# Binder changes against coiled-coil-helix-coiled-coil-helix domain-containing protein 7

The target is coiled-coil-helix-coiled-coil-helix domain-containing protein 7, from Blattoidea.

Target sequence: MFNGSYGYEEPKSKEERDEFRNKLRQHKNEINNPCIKENDMVFKCLENNNYQHDKCTDYFQNYNSCKTFWGKIRAERRQQGKVPHLPPLEEREKIRAHYVTSKKSANT

Starting binder sequence: DLNSGNYTPEEKRGINAFFEQQVQELINDVKTGELTKEEGRDAFEDLKQRMVAAMGNIPKSEELRALLRELRALLQ

Structure prediction before any mutation:
Amino acid sequence: MFNGSYGYEEPKSKEERDEFRNKLRQHKNEINNPCIKENDMVFKCLENNNYQHDKCTDYFQNYNSCKTFWGKIRAERRQQGKVPHLPPLEEREKIRAHYVTSKKSANT
Amino acid sequence: DLNSGNYTPEEKRGINAFFEQQVQELINDVKTGELTKEEGRDAFEDLKQRMVAAMGNIPKSEELRALLRELRALLQ
């Protein structure tokens, strides 16, 4: 049995600790916000266009559609008594793809 | 003093409106229990970093400041 005497670790630099905390936080936020990529696209468009909203209308619409879609999914799951209300990360791509396919098929 | 003041009033309103929406949505998620307080604090830290980077010296609107006060109180 190895009783590790390697419990001592040198403290990471402030910059390394801050970067690690930021990356961990970003990962948690990606799990909890299914529209984070769409949000980033709005933000990048605004940055590239001097924060002129009327030049980024399509990106805002895309973000809002994403929020509406997942809001609808959360509400449906809540009504069905399913938990978690926001589906696990691994199920989200299937749910998104199924919804898109179902919309196209409904218009025979 | 013309410190790169390229932003029109409409553009300043636009960036404030964007962050007002972001803060309101976070408040709602914490209030409804979709996020725990800890998860809300994590999202708020990232949102604060984005606000610093995006707004620089652009003054926060009164609405944005009010929403931020509400969110900070909620996350205590």
């Amino acid at each position: 049995m190895f009783n590790g005497s390697y419990g001592y670790e040198e403290p990471k630099s402030k910059e390394e600790r801050d970067e690690f905390r930021n990356k961990l936080r970003q990962h948690k936020n990606e799990i909890n916000n299914p529209c984070i990529k769409e949000n980033d696209m709005v933000f990048k468009c605004l940055e590239n266009n001097n924060y002129q909203h009327d030049k980024c209308t399509d990106y805002f619409q895309n973000y809002n559609s994403c929020k509406t879609f997942w809001g609808k999914i959360r509400a449906e799951r809540r009504q069905q008594g399913k938990v978690p209300h926001l589906p696990p990360l691994e199920e989200r791509e299937k749910i998104r793809a199924h919804y898109v396919t179902s919309k196209k098929s409904a218009n025979t | 003093d013309l410190n790169s003041g390229n932003y029109t009033p409409e553009e300043k309103r636009g960036i404030n409106a964007f962050f007002e929406q972001q803060v309101q949505e976070l408040i709602n998620d914490v209030k409804t229990g979709e996020l725990t307080k800890e998860e809300g604090r994590d999202a708020f830290e990232d949102l604060k970093q984005r606000m610093v980077a995006a707004m620089g010296n652009i003054p926060k609107s009164e609405e944005l400041r009010a929403l931020l006060r509400e969110l900070r109180a909620l996350l205590q």

Every structure here, and every gain, loss or tie, is a computed estimate and not a laboratory measurement.

## The middle of helix 1

The first design makes two changes in helix 1 of the starting binder, G14R and F18M. It scores above the start and becomes the current lead. Gly14 offers only a backbone hydrogen bond to the target's His53, whereas Arg14 packs against His53 and forms a salt bridge with Asp54. Met18 keeps the target's Leu46 and Phe60 and trades Val42 for Phe43. The added charge pairing may help, but the two changes are not separated.

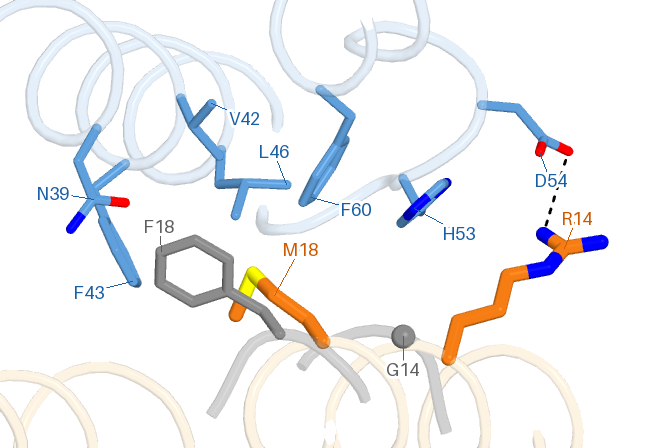
Close-up of G14R and F18M, with old side chains gray, new ones orange and target residues, including Phe43, His53, Asp54 and Phe60, blue. Here and below, any dashes link polar atoms that lie close in one sampled model; a bond that most other predictions lack is treated as absent in the text.

The next design tests Q22L and E25Y, one helical turn apart. Predicted affinity is lower, so the current lead stays. Gln22 hydrogen-bonds to the target's Asn39 and packs on Tyr63; Leu22 touches Phe43 instead. Glu25 bonds to Tyr63 and lies against Lys67, while Tyr25 moves to Asn64. The binder also shifts, losing contacts made by Tyr7, Met18 and Gln21. Probably the new side chains, lacking charge, suit this polar patch less well.

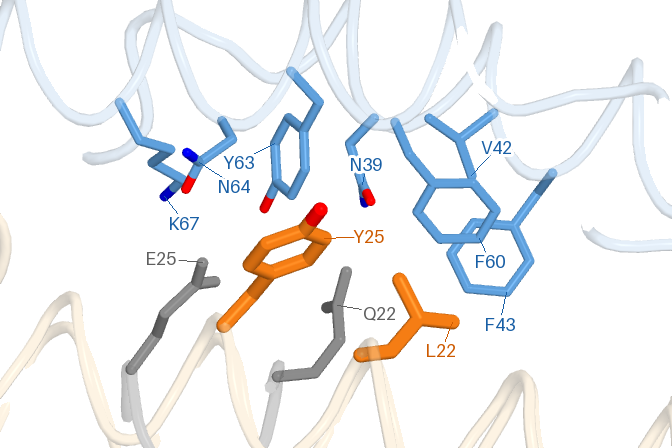
Close-up of Q22L and E25Y near target residues Asn39, Phe43, Tyr63, Asn64 and Lys67.

## Position 25 and its neighbors on both helices

E25P in helix 1 is now paired with D46W in helix 2. The combination falls far below the current lead, which is kept. Asp46 holds a salt bridge with the target's Arg25 and a hydrogen bond to Asn29. With the changes, the model finds no placement it trusts, so the new contacts cannot be read. Proline commonly disrupts helices, which may be part of the trouble.

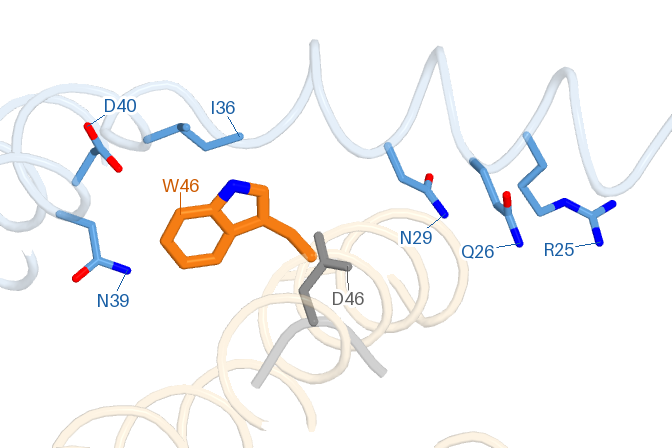
Close-up of D46W near target residues Arg25, Asn29 and Asp40.

R14S and E25K come next, both in helix 1. This pair is computed to be strongly unfavorable, and the current lead stands. Arg14 had packed on the target's His53 and paired with Asp54; Glu25 had faced Tyr63 and Lys67. No reliable docked arrangement emerges for the variant. Charge is a likely factor: serine cannot pair with Asp54, and a lysine at 25 would repel Lys67.

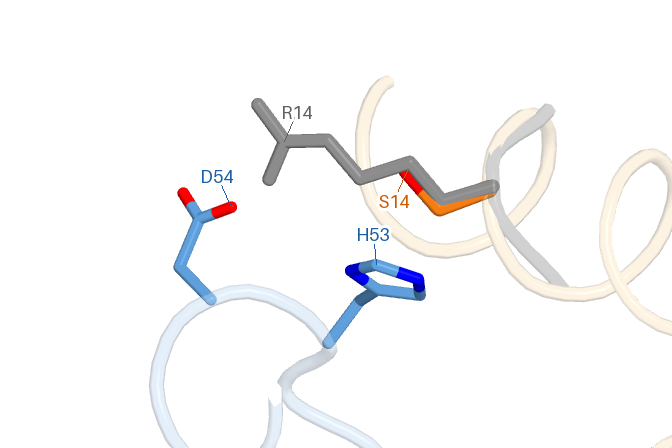
Close-up of R14S near target residues His53 and Asp54, with the variant laid onto the earlier design's pose.

In helix 2, R50H is combined with A53S. The result is a large predicted loss, and neither change is kept. Arg50 forms a salt bridge with the target's Asp40 and packs on Phe43, while Ala53 makes only slight contact with Tyr51. The altered interface is not resolved with confidence. Histidine is shorter and mostly uncharged, so it is probably a weaker partner for Asp40.

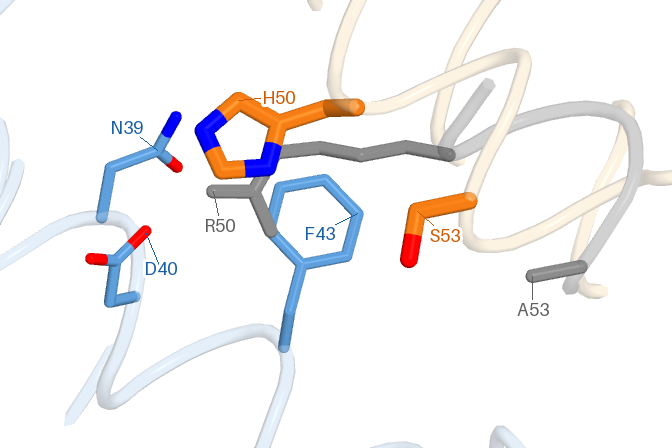
Close-up of R50H and A53S near target residues Asn39, Asp40 and Phe43.

Back in helix 1, the following design carries F19Y and E25A. It comes out behind in the prediction, and the current lead remains. Tyr19 still packs on the target's Phe43, as Phe19 did, but Ala25 has no steady contact where Glu25 had met Tyr63 and Lys67. The binder shifts: Arg14 leaves His53 for Tyr51 and Gln52, and Met18 loses Phe60. Loss of the acidic group at 25 is a plausible cause, though not an isolated one.

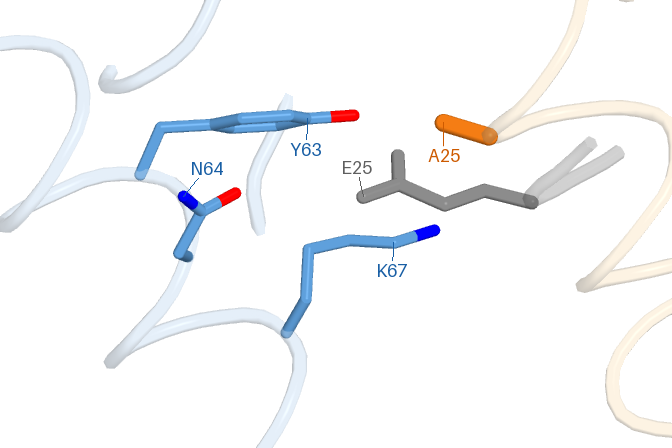
Close-up of E25A near target residues Tyr63, Asn64 and Lys67.

E11S in helix 1 and D42E in helix 2 are tried together. The design scores far below the current lead, so both are dropped. Glu11 touches the target's Gln52 only lightly. Asp42 packs on Arg25, forms a salt bridge with Lys28 and makes a backbone hydrogen bond to Asn29. The variant has no dependable modelled interface, and since glutamate keeps the charge of aspartate, the known contacts do not explain so large a drop.

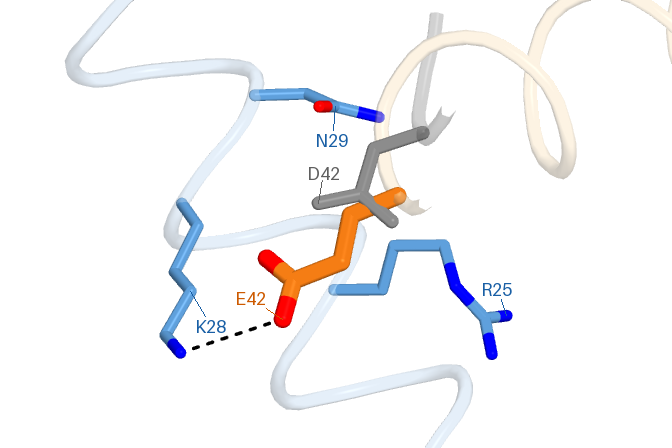
Close-up of D42E near target residues Arg25, Lys28 and Asn29.

Another design joins Y7F, in the loop before helix 1, to E25R. Predicted affinity is much lower, and the current lead is unchanged. The hydroxyl-bearing Tyr7 hydrogen-bonds to the backbone of the target's Asn50 and packs on Asn50 and Tyr51. What replaces these contacts is unclear, because the model is unsure where the variant sits. Arginine at 25 would put like charge near Lys67, which may contribute.

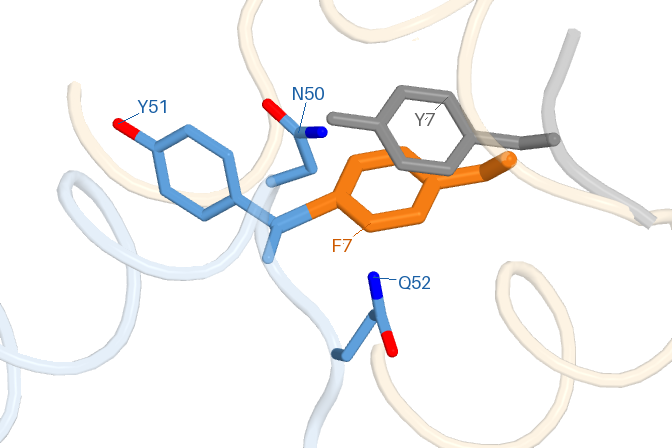
Close-up of Y7F near target residues Asn50, Tyr51 and Gln52.

## The loop between the helices

Four changes arrive at once: Q21M and T32S in helix 1, E34Y in the loop and D42I in helix 2. Together they are computed to be favorable, and all four enter the current lead. Gln21 gives up a hydrogen bond to the target's Asn64, and Met21 packs on Phe60. Glu34 had salt bridges with Arg74 and Arg78; Tyr34 instead hydrogen-bonds to the backbone of Lys67 and packs on Lys67, Gly71 and Arg74. Ile42 replaces the polar contacts of Asp42 with packing on Lys28 and Asn32. Position 32 has no steady contact either way. The binder shifts, and Arg14 now reaches the Asn50 backbone, Tyr51 and Gln52. Tyrosine's larger surface may help at 34, but no single change can claim the gain.

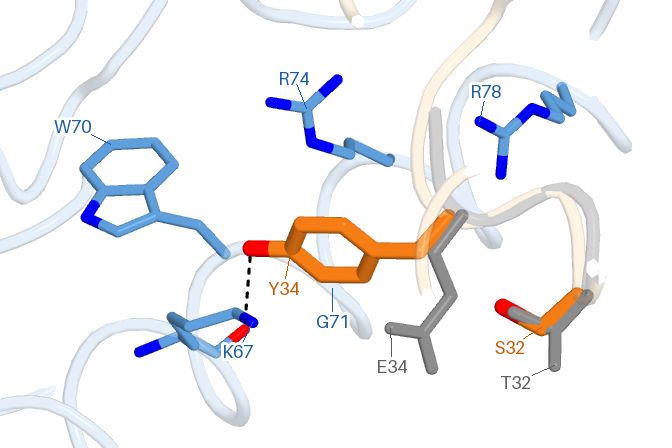
Close-up of E34Y and T32S near target residues Lys67, Gly71, Arg74 and Arg78, with the old binder laid onto the new pose.

M21F and Y34A are then applied to this updated lead. A large predicted loss follows, and Met21 and Tyr34 are retained. Phe21 has no steady partner, where Met21 packed on the target's Phe60. Ala34 only grazes Arg74 and Arg78. Arg14 loses its contacts with Asn50 and Tyr51, and Asp29 its salt bridge with Lys67. Alanine is probably too small to replace tyrosine's contacts.

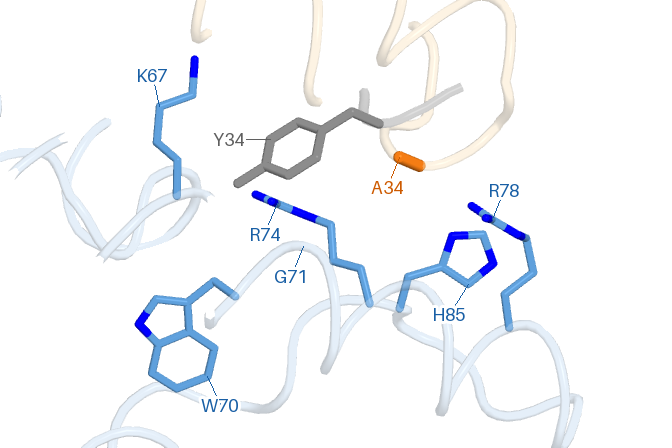
Close-up of Y34A near target residues Lys67, Gly71, Arg74 and Arg78.

## Helix 2 and the connecting loop

The next design combines I15Y and Q22E in helix 1, G33R in the loop and E39Q in helix 2. It is predicted to be far worse than the current lead, which carries on. Ile15 packs on the target's Tyr51, Gly33 makes a backbone hydrogen bond to Arg78, and Glu39 pairs with Arg74 while its backbone bonds to Asn32. Gln22 makes only light contact. No trustworthy arrangement is found for the variant. Removing the charge at 39 may matter, but four changes are entangled.

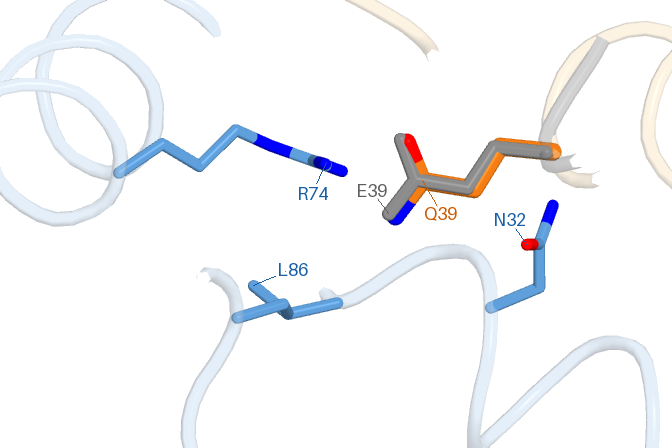
Close-up of E39Q near target residues Asn32, Arg74 and Leu86, with the variant laid onto the earlier design's pose.

E39Q returns, this time with A54Y, also in helix 2. The pair scores far below the current lead, and neither is adopted. Gln39 still packs on the target's Asn32 but loses the backbone hydrogen bond there and the salt bridge with Arg74. Tyr54 gains packing on Phe43, Glu47 and Tyr51, more than Ala54 had. The extra contact evidently does not compensate, perhaps because neutral glutamine cannot replace the charge pairing.

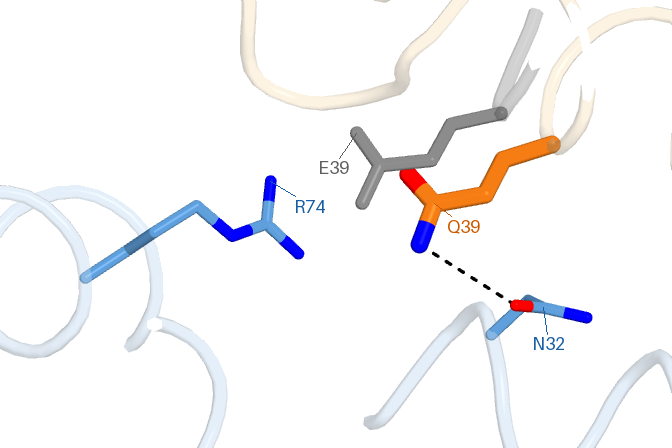
Close-up of E39Q near target residues Asn32 and Arg74.

L35D in the loop is matched with R50V in helix 2. Here too the computed outcome is strongly unfavorable, and the current lead holds. Leu35 makes little contact with the target's Arg74, whereas Arg50 pairs with Asp40 and packs on Phe43. The variant's placement is too uncertain to interpret. Valine carries no charge to offer Asp40, a probable weakness.

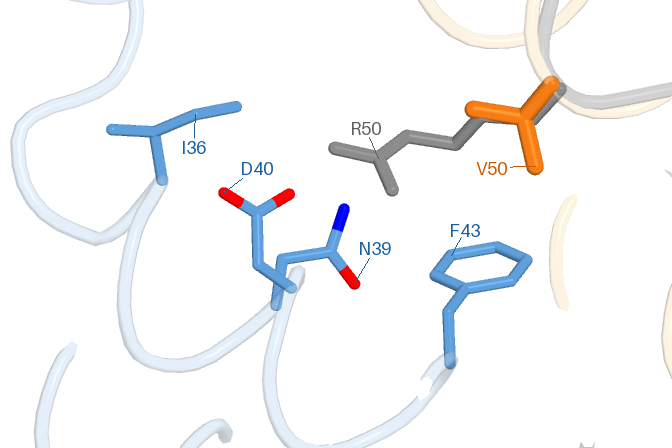
Close-up of R50V near target residues Asn39, Asp40 and Phe43, with the variant laid onto the earlier design's pose.

R14S is tried again, now alongside Y34H. Predicted affinity drops sharply, leaving the current lead in place. Arg14 hydrogen-bonds to the backbone of the target's Asn50 and packs on Tyr51 and Gln52; Tyr34 covers Lys67, Gly71 and Arg74. The model offers no firm picture of the replacements. Both are smaller than the residues they replace, which may cost contact.

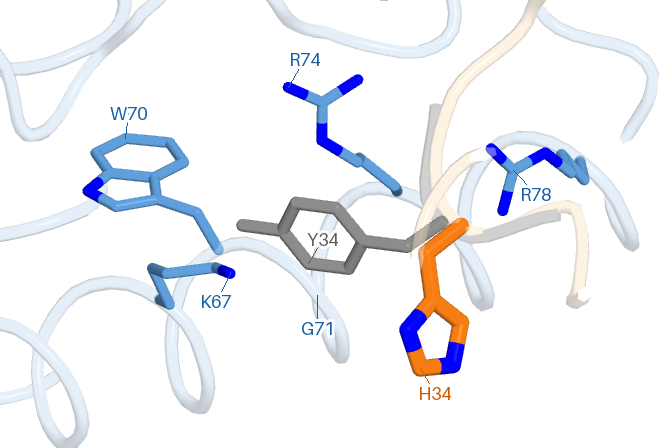
Close-up of Y34H near target residues Lys67, Gly71 and Arg74, with the variant laid onto the earlier design's pose.

## From the binder's N-terminal end to its hydrophobic center

Y7K and E11Q sit near the start of the binder. The prediction puts this design level with the current lead, so nothing is carried forward. Lys7 grazes the target's Tyr51 as Tyr7 did, and Gln11 keeps the hydrogen bond to Asn50 that Glu11 made. Apparently that bond does not depend on a negative charge.

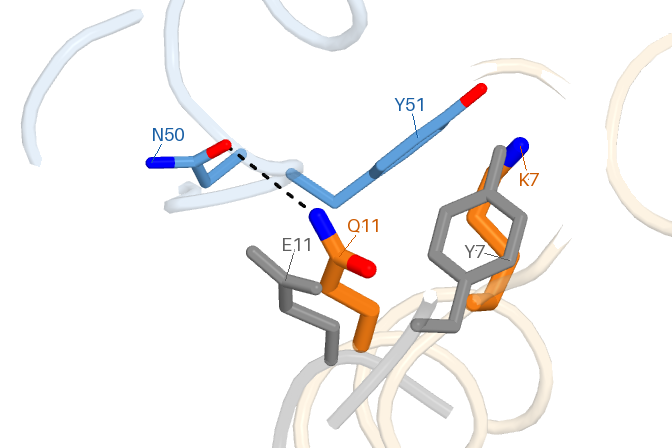
Close-up of Y7K and E11Q near target residues Asn50 and Tyr51.

In helix 2, I42R accompanies Q49E. The design falls far behind in the prediction, and Ile42 and Gln49 stay. Arg42 gains a hydrogen bond to the target's Asn32 but no longer packs on Lys28, and Glu49 gains a salt bridge with Arg25. Glu39 loses its backbone bond to Asn32. Like charge between Arg42 and Lys28 may hurt, though the contacts do not fully account for the size of the loss.

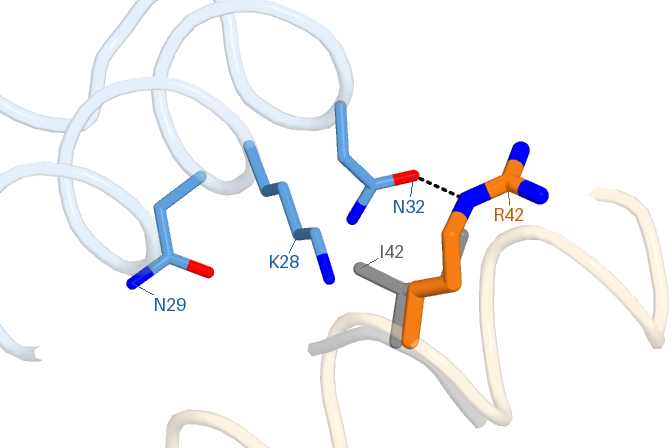
Close-up of I42R near target residues Lys28, Asn29 and Asn32.

M21L and E25L in helix 1 join L35E in the loop and R50F in helix 2. This set is computed to be far worse, and the current lead persists. Leu21 packs on the target's Val42, Phe43, Leu46 and Phe60, and Leu25 on Phe60 and Tyr63. However, Glu25's salt bridge with Lys67 is gone, Phe50 has no steady contact, and the binder docks differently. Greasy contact probably cannot repay the lost charge pairs.

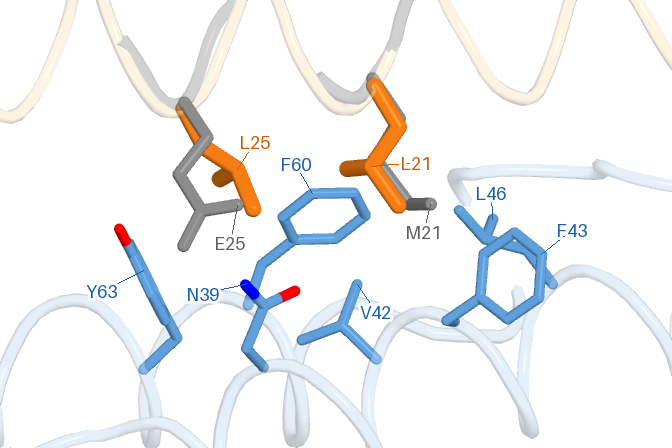
Close-up of M21L and E25L near target residues Val42, Phe43, Phe60 and Tyr63, with the old binder laid onto the new pose.

M18F and Q22R, both in helix 1, are applied to the current lead. The result is a predicted gain, and both changes are accepted. Phe18 packs on the target's Val42, Phe43, Leu46, Tyr51 and Phe60, adding two partners to those of Met18. Arg22 hydrogen-bonds to Asn39 and packs on Tyr63, where Gln22 made light contact. Glu25 also regains its bond to Tyr63. The broad aromatic ring may suit this hydrophobic pocket, but the pair is not separated.

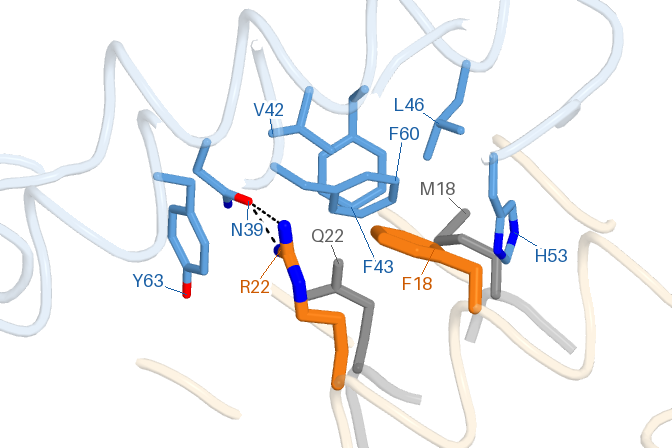
Close-up of M18F and Q22R near target residues Asn39, Val42, Phe43, Phe60 and Tyr63.

## The complete interface

This last design is the overall best and is predicted to be far better than the start. It carries G14R, Q21M, Q22R, T32S, E34Y and D42I, with Phe18 restored. The model places it confidently, though whether it binds is unknown.

Final binder sequence: DLNSGNYTPEEKRRINAFFEMRVQELINDVKSGYLTKEEGRIAFEDLKQRMVAAMGNIPKSEELRALLRELRALLQ

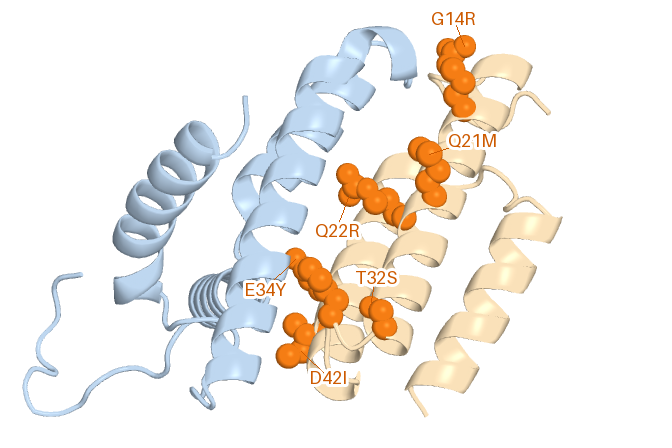
The whole final complex, with the target pale blue, the binder pale orange and side chains that differ from the start shown as orange spheres.

## What this target wants from a binder

The predictions favor a hydrophobic center flanked by matched charges. Binder position 18 should fill the pocket around the target's Val42, Phe43, Leu46 and Phe60; phenylalanine ends up there, though methionine also appears in an improved design. Ile15 and Phe19 support it against Tyr51 and Phe43.

Around that center, acids at 25 and 39 face the target's Lys67 and Arg74, and arginine at 50 faces Asp40. Every replacement tried at these three positions comes out behind, always alongside other changes. Long, basic arginine is favored at 14 and 22, and a large tyrosine at 34. Isoleucine at 42 belongs to a better design, while glutamate and arginine there belong to worse ones.

What to avoid, on this evidence, is removing those charges, placing positive charge near Lys67, or shrinking positions 14 and 34. Extra contacts alone are a poor guide, since several designs gain them and still fall behind. Positions 7 and 11 tolerate Y7K with E11Q. Because the changes were nearly always combined, these are leanings, not proven rules.